Designing a minibinder for a 3-oxoacyl-ACP reductase

The target is 3-oxoacyl-ACP reductase from Rhodococcus sp. WMMA185.

Target sequence: MLTRKLAKQLATDRITVNMIAPGPFPTEMQSFIMNDVQIRKNALERIPLSRFGTEEDAVGAAVYLSSRAGACLTGAVIPLDGGITGTR

Starting binder: DNPSNSITLIFVKGEEPGKPQKLLIIRIFASGRLEILALKVERRGDERVIVPLTEEEKAKVERLKKKGENPDKTPEEIFNLILEIARDLL

All structures and binding effects described here are computed predictions, not measurements.

Trial 1. What happens with proline in place of the binder's Ile7 and arginine in place of Thr8? On the first strand, Ile7 touches target Met19, while Thr8 rests against target Ile20 and hydrogen-bonds to its backbone.

Result: Predicted binding is much stronger, and this design becomes the baseline. Pro7 still meets target Met19. Arg8 keeps the backbone bond, touches target Ala58 and forms a salt bridge with target Glu55. That charge pairing may explain the gain, though neither edit is tested alone.

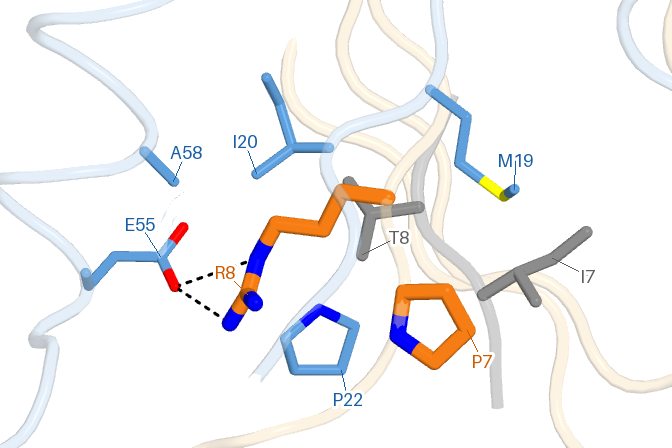
Arginine in place of Thr8 and proline in place of Ile7 near target Met19, Ile20, Glu55 and Ala58, with old side chains gray, new ones orange and target residues blue. Only one of the repeated predictions is pictured each time, with dashes for its possible hydrogen bonds; only those that persist from model to model count as bonds in the text.

Trial 2. What about threonine in place of Arg8, the partner of target Glu55, and phenylalanine in place of Gln21, which hydrogen-bonds to target Ser66 from the second strand?

Result: The modelled interface deteriorates sharply, so the baseline stands. Thr8 keeps only the backbone bond, and Phe21 finds no lasting contact. Either lost polar interaction could be responsible.

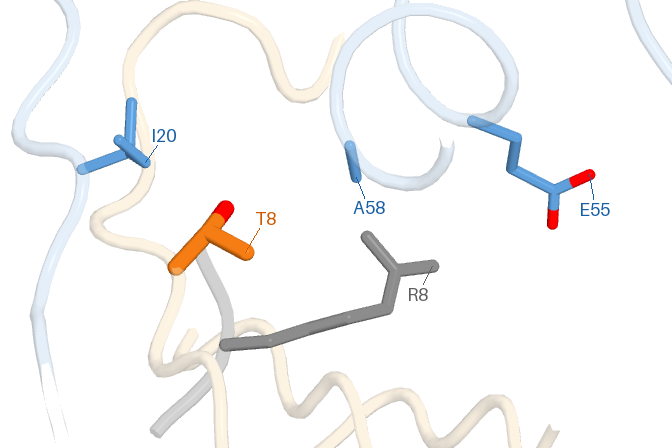
Threonine in place of Arg8 near target Ile20, Glu55 and Ala58.

Trial 3. How does the first strand fare with isoleucine in place of Pro7 and leucine in place of Phe11? Pro7 touches target Met19, and Phe11 covers target Leu10, Ile15 and Val17.

Result: The pair is predicted to boost binding and joins the baseline. Ile7 retains target Met19, while Leu11 reaches only target Ile15 and Val17. The contacts show no gain, but isoleucine may suit a strand better than proline does.

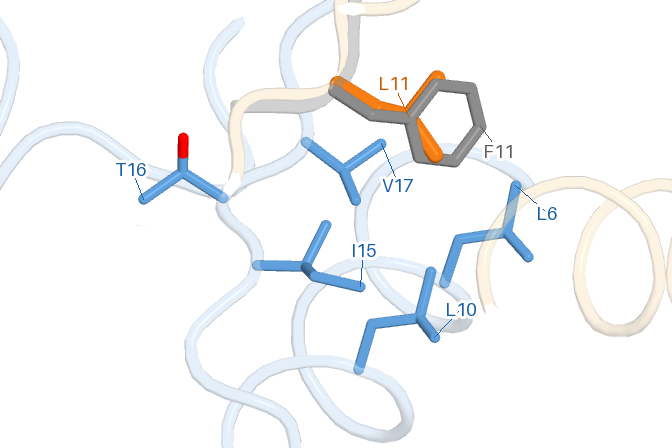
Leucine in place of Phe11 near target Leu10, Ile15 and Val17.

Trial 4. What comes of glutamine in place of Gly14 and tyrosine in place of Leu64? Gly14, in a loop, shares a backbone hydrogen bond with target Arg14. Leu64, in the first helix, has no regular target partner.

Result: Predicted binding is about the same, and neither edit is kept. Gln14 preserves the bond and leans on target Arg14, apparently to little effect.

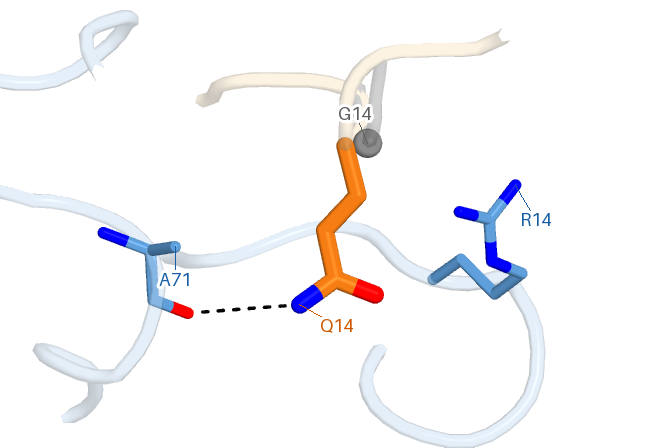
Glutamine in place of Gly14 near target Arg14 and Ala71.

Trial 5. What about asparagine in place of loop residue Ser4 and tryptophan in place of third-strand Leu39? The originals graze target Gln30 and Val59, respectively.

Result: This is expected to be a weaker binder and is dropped. Asn4 settles against target Gln30, and Trp39 against target Val59 and Ala62. However, binder Arg48 and Ile50 lose touch with target Val63, suggesting that the bulky ring displaces its neighbors.

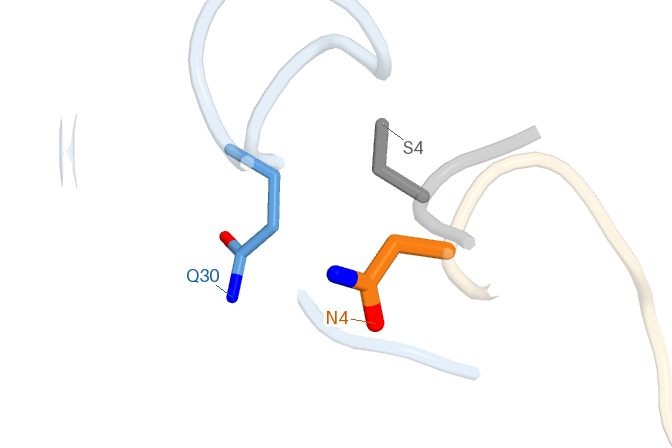
Asparagine in place of Ser4 near target Gln30.

Trial 6. What follows from leucine in place of Ser6 and histidine in place of Arg48? Ser6 brushes target Pro22. From the fourth strand, Arg48 lies against target Val63 and Ser67 and hydrogen-bonds to target Ser66.

Result: Predicted binding is weaker, so the baseline stays. Leu6 remains marginal, and His48 keeps the packing without the hydrogen bonds. Arginine's reach or charge may matter here.

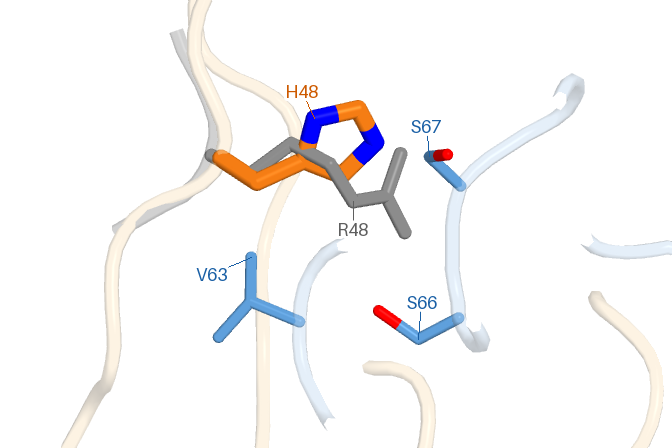
Histidine in place of Arg48 near target Val63, Ser66 and Ser67.

Trial 7. How about lysine in place of Gly14, the backbone partner of target Arg14, and methionine in place of Leu64, off the interface?

Result: The modelled interface is no better or worse, and the baseline holds. Like glutamine, Lys14 keeps the bond and adds contact with target Arg14, so the backbone probably matters most here.

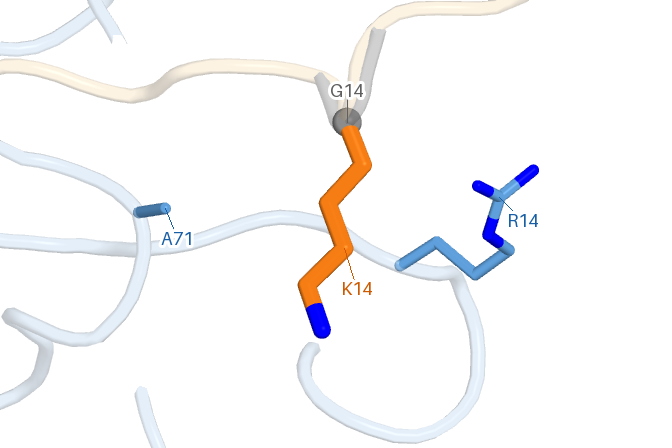
Lysine in place of Gly14 near target Arg14 and Ala71.

Trial 8. What happens with arginine in place of Lys73, a loop residue off the interface, and threonine in place of Ile82, which touches target Leu6 from the second helix?

Result: Predicted binding hardly changes, and both edits are set aside. Thr82 still meets target Leu6, suggesting that a smaller, more polar residue suffices.

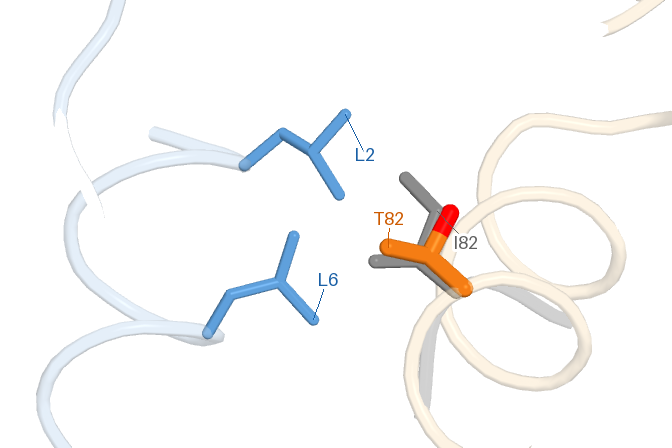
Threonine in place of Ile82 near target Leu2 and Leu6.

Trial 9. What if threonine in place of Ile82, beside target Leu6, comes instead with aspartate in place of Glu47, a fourth-strand residue without a target partner?

Result: Again predicted binding stays level, and the baseline remains. Thr82 holds its contact, while Asp47 makes no lasting one.

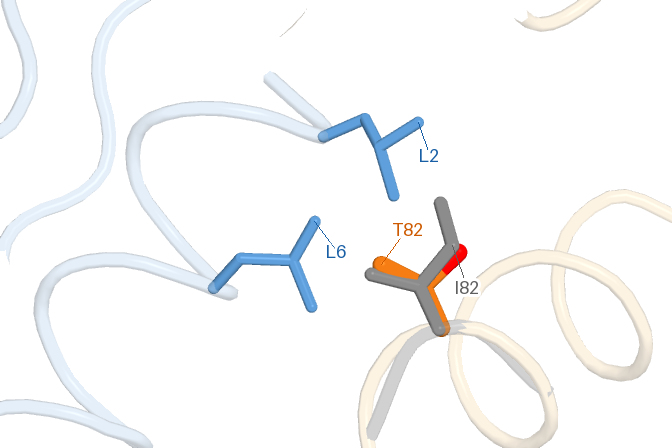
Threonine in place of Ile82 beside target Leu2 and Leu6.

Trial 10. What about valine in place of second-strand Leu23, which sits against target Ala62 and Ser66, with arginine in place of the outlying Lys73?

Result: This is expected to be a comparable binder and is not adopted. Val23 only skims those target residues, and binder Arg48 loses its hydrogen bonds to target Ser66. Those bonds alone therefore seem unlikely to explain trial 6.

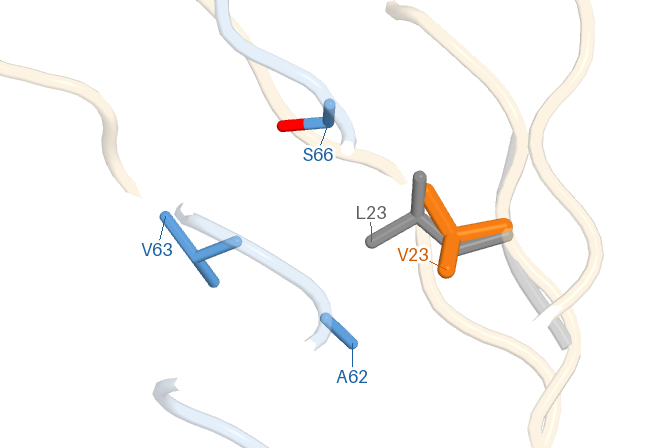
Valine in place of Leu23 near target Ala62, Val63 and Ser66.

Trial 11. How does the second helix respond to leucine in place of both Ile82 and Arg87? Ile82 touches target Leu6, and Arg87 forms a salt bridge with target Asp13.

Result: Predicted binding is similar, leaving the baseline unchanged. Leu82 contacts target Leu2 and Leu6, and Leu87 contacts target Leu10 and Asp13. Extra nonpolar packing may offset the lost bridge.

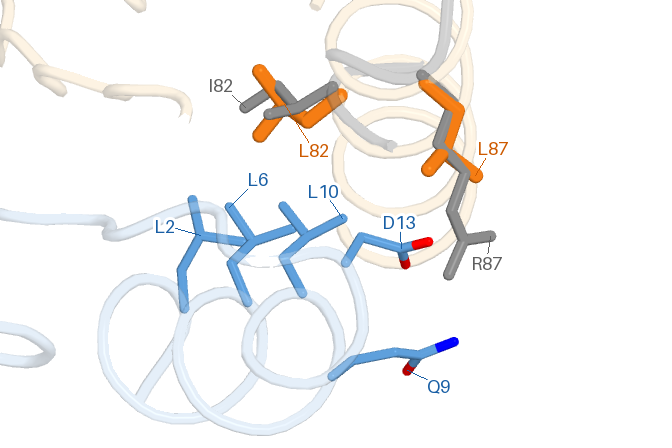
Leucine in place of both Arg87 and Ile82 near target Leu2, Leu6, Leu10 and Asp13.

Trial 12. What comes of isoleucine in place of third-strand Leu37, which grazes target Val59, and histidine in place of Arg87, the charge partner of target Asp13?

Result: The modelled interface holds steady, and neither edit is retained. Ile37 touches target Glu55, while His87 hydrogen-bonds to target Asp13, perhaps standing in for the salt bridge.

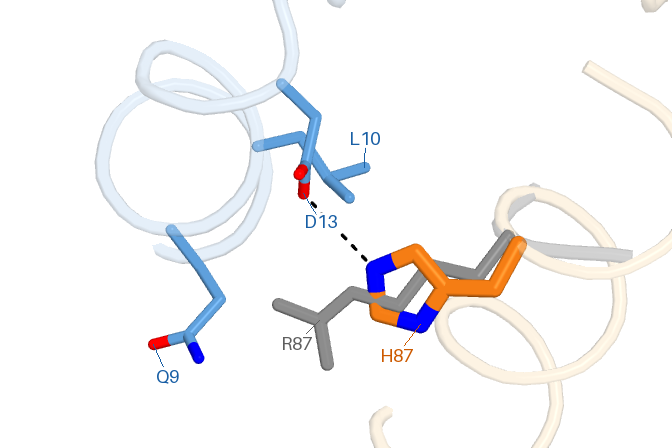
Histidine in place of Arg87 near target Gln9, Leu10 and Asp13.

Trial 13. What about lysine in place of Leu11 and threonine in place of Arg48? Leu11 covers target Ile15 and Val17, while Arg48 spans target Val63, Ser66 and Ser67.

Result: The edits are predicted to destabilize the complex severely and are discarded. Lys11 makes only glancing contact, and Thr48 reaches just target Val63. A charge probably suits the nonpolar patch poorly, though shortening residue 48 may also contribute.

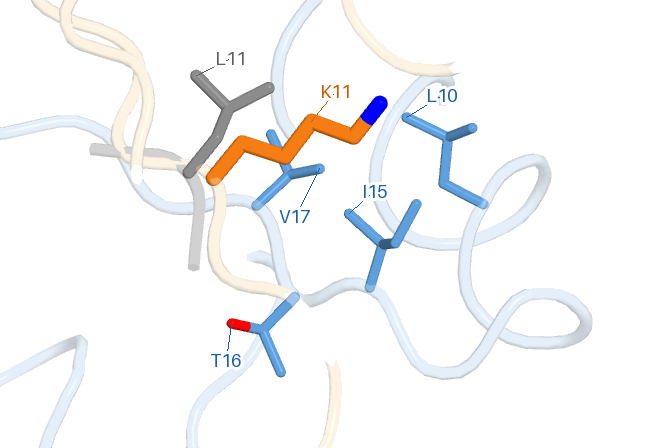
Lysine in place of Leu11 near target Ile15, Thr16 and Val17.

Trial 14. What happens with alanine in place of Leu23, beside target Ala62 and Ser66, and methionine in place of second-helix Phe79, which lies across target Leu2, Lys5, Leu6 and Gln9?

Result: Little changes in predicted binding, so the baseline stays. Ala23 merely brushes target Ser66, while Met79 keeps the ring's partners. A flexible nonpolar chain seems able to cover that surface too.

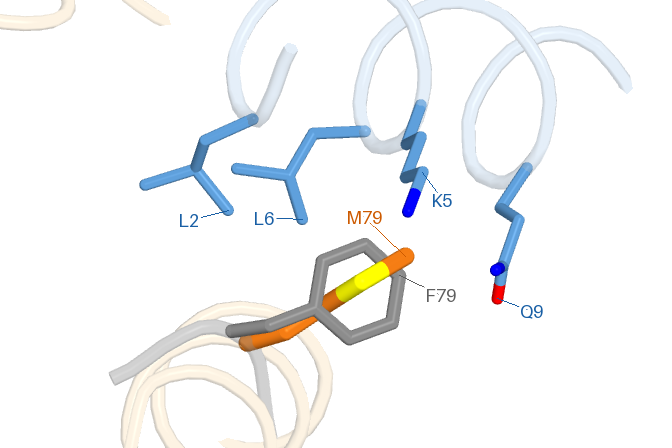
Methionine in place of Phe79 near target Leu2, Lys5, Leu6 and Gln9.

Trial 15. How about methionine in place of Val12 and isoleucine in place of Leu23? Val12 pairs with the backbone of target Thr16 and touches target Leu65 and Ser66. Leu23 meets target Ala62 and Ser66.

Result: Predicted binding is far weaker, and both edits are dropped. Met12 keeps its partners and adds a hydrogen bond to target Thr16, while Ile23 retains only target Ala62. The contacts do not explain so large a loss. Since position 23 tolerates valine and alanine, crowding by the longer Met12 is a plausible but unproven cause.

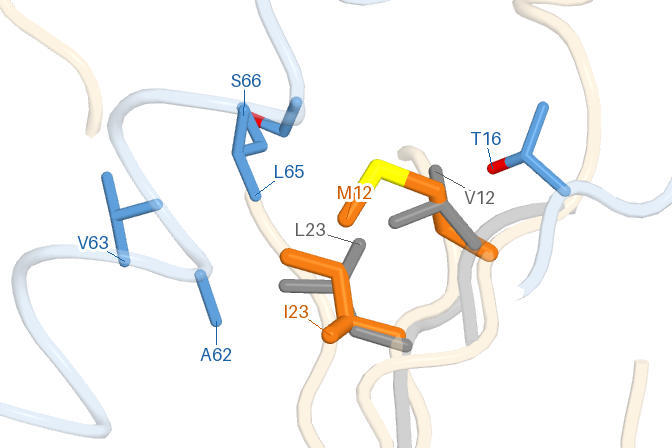
Methionine in place of Val12 and isoleucine in place of Leu23 near target Thr16, Ala62, Leu65 and Ser66.

Trial 16. What follows from alanine in place of second-strand Arg27, which has no regular target partner, and glutamate in place of Arg48, beside target Val63, Ser66 and Ser67?

Result: The pair is predicted to diminish binding and is not kept. Glu48 touches only target Val63, although binder Arg43 now hydrogen-bonds to target Ser66. Reduced reach or the loss of positive charge could be responsible.

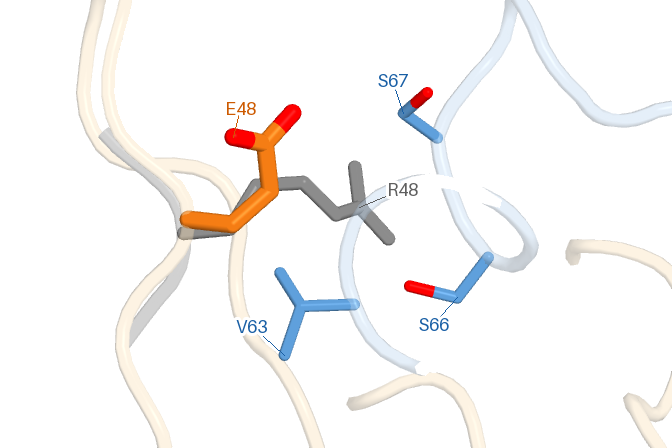
Glutamate in place of Arg48 near target Val63, Ser66 and Ser67.

Trial 17. What about valine in place of Ile10 and phenylalanine in place of Leu11? Ile10 pairs with the backbone of target Asn18 and nestles among target Ile20, Ala61, Ala62 and Leu65. Leu11 touches target Ile15 and Val17.

Result: Predicted binding is roughly equal, and the baseline stands. Val10 loses target Ala61, while Phe11 regains target Leu10. Both swaps may be tolerated, or their effects may cancel.

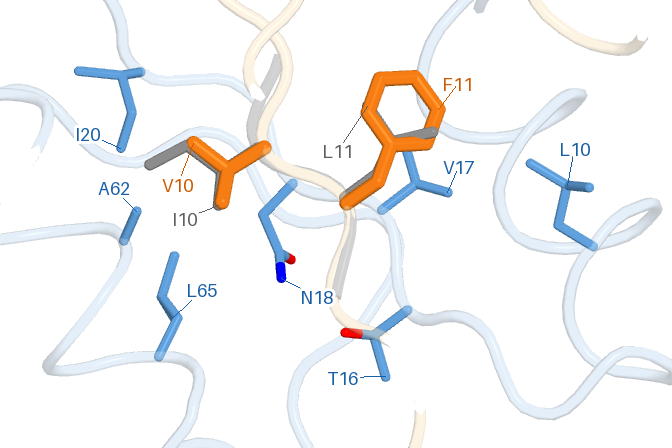
Valine in place of Ile10 and phenylalanine in place of Leu11 near target Leu10, Val17, Ile20 and Leu65.

Trial 18. What happens with glutamine in place of Ser4, which skims target Gln30, and asparagine in place of Arg87, the salt-bridge partner of target Asp13?

Result: The modelled interface is about as good, and neither edit is adopted. Gln4 hydrogen-bonds to the backbone of target Gly23 and touches target Thr27, while Asn87 hardly reaches target Asp13. The bridge again appears replaceable.

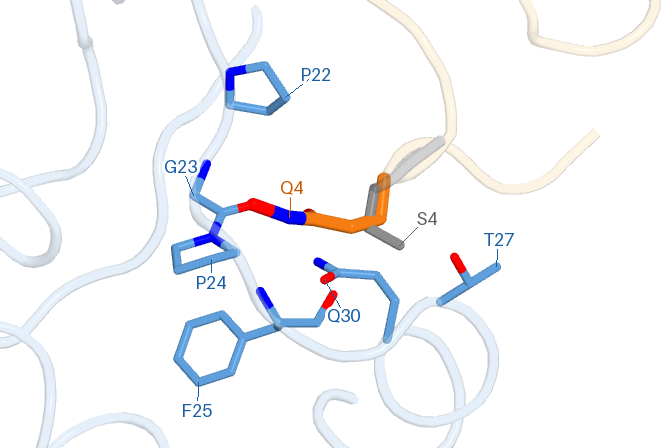
Glutamine in place of Ser4 near target Gly23, Thr27 and Gln30.

The best design is the baseline from trial 3, with arginine in place of Thr8 and leucine in place of Phe11. It is expected to be a much stronger binder than the starting design, and its interface is modelled with confidence.

Final binder: DNPSNSIRLILVKGEEPGKPQKLLIIRIFASGRLEILALKVERRGDERVIVPLTEEEKAKVERLKKKGENPDKTPEEIFNLILEIARDLL

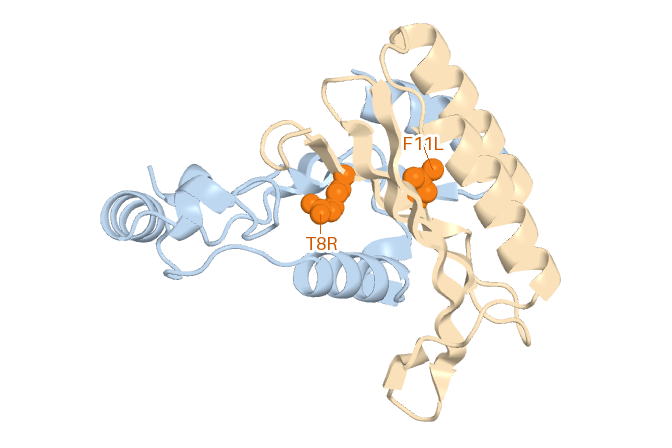
The final complex, with the target pale blue, the binder pale orange and the changed side chains, Arg8 and Leu11, as orange spheres.

For this target, the predictions favor a binder whose backbone at positions 8, 10, 12 and 14 pairs with target Ile20, Asn18, Thr16 and Arg14. Along that stretch, they favor nonpolar side chains at 10 and 11, a compact valine at 12 and arginine at 8, although its salt bridge to target Glu55 does not persist in the final model. Arg48 appears to suit the surface around target Val63 and Ser67, since every design replacing it has weaker predicted binding. On the second helix, nonpolar residues at 79, 83 and 86 cover the patch around target Leu6 and Leu10, while positions 82 and 87 accept more variety.

The predictions argue against lysine at 11, methionine at 12, tryptophan at 39, shorter residues at 48, and giving up Arg8 and Gln21 together. Each warning rests on paired edits, so the role of any single residue remains an inference.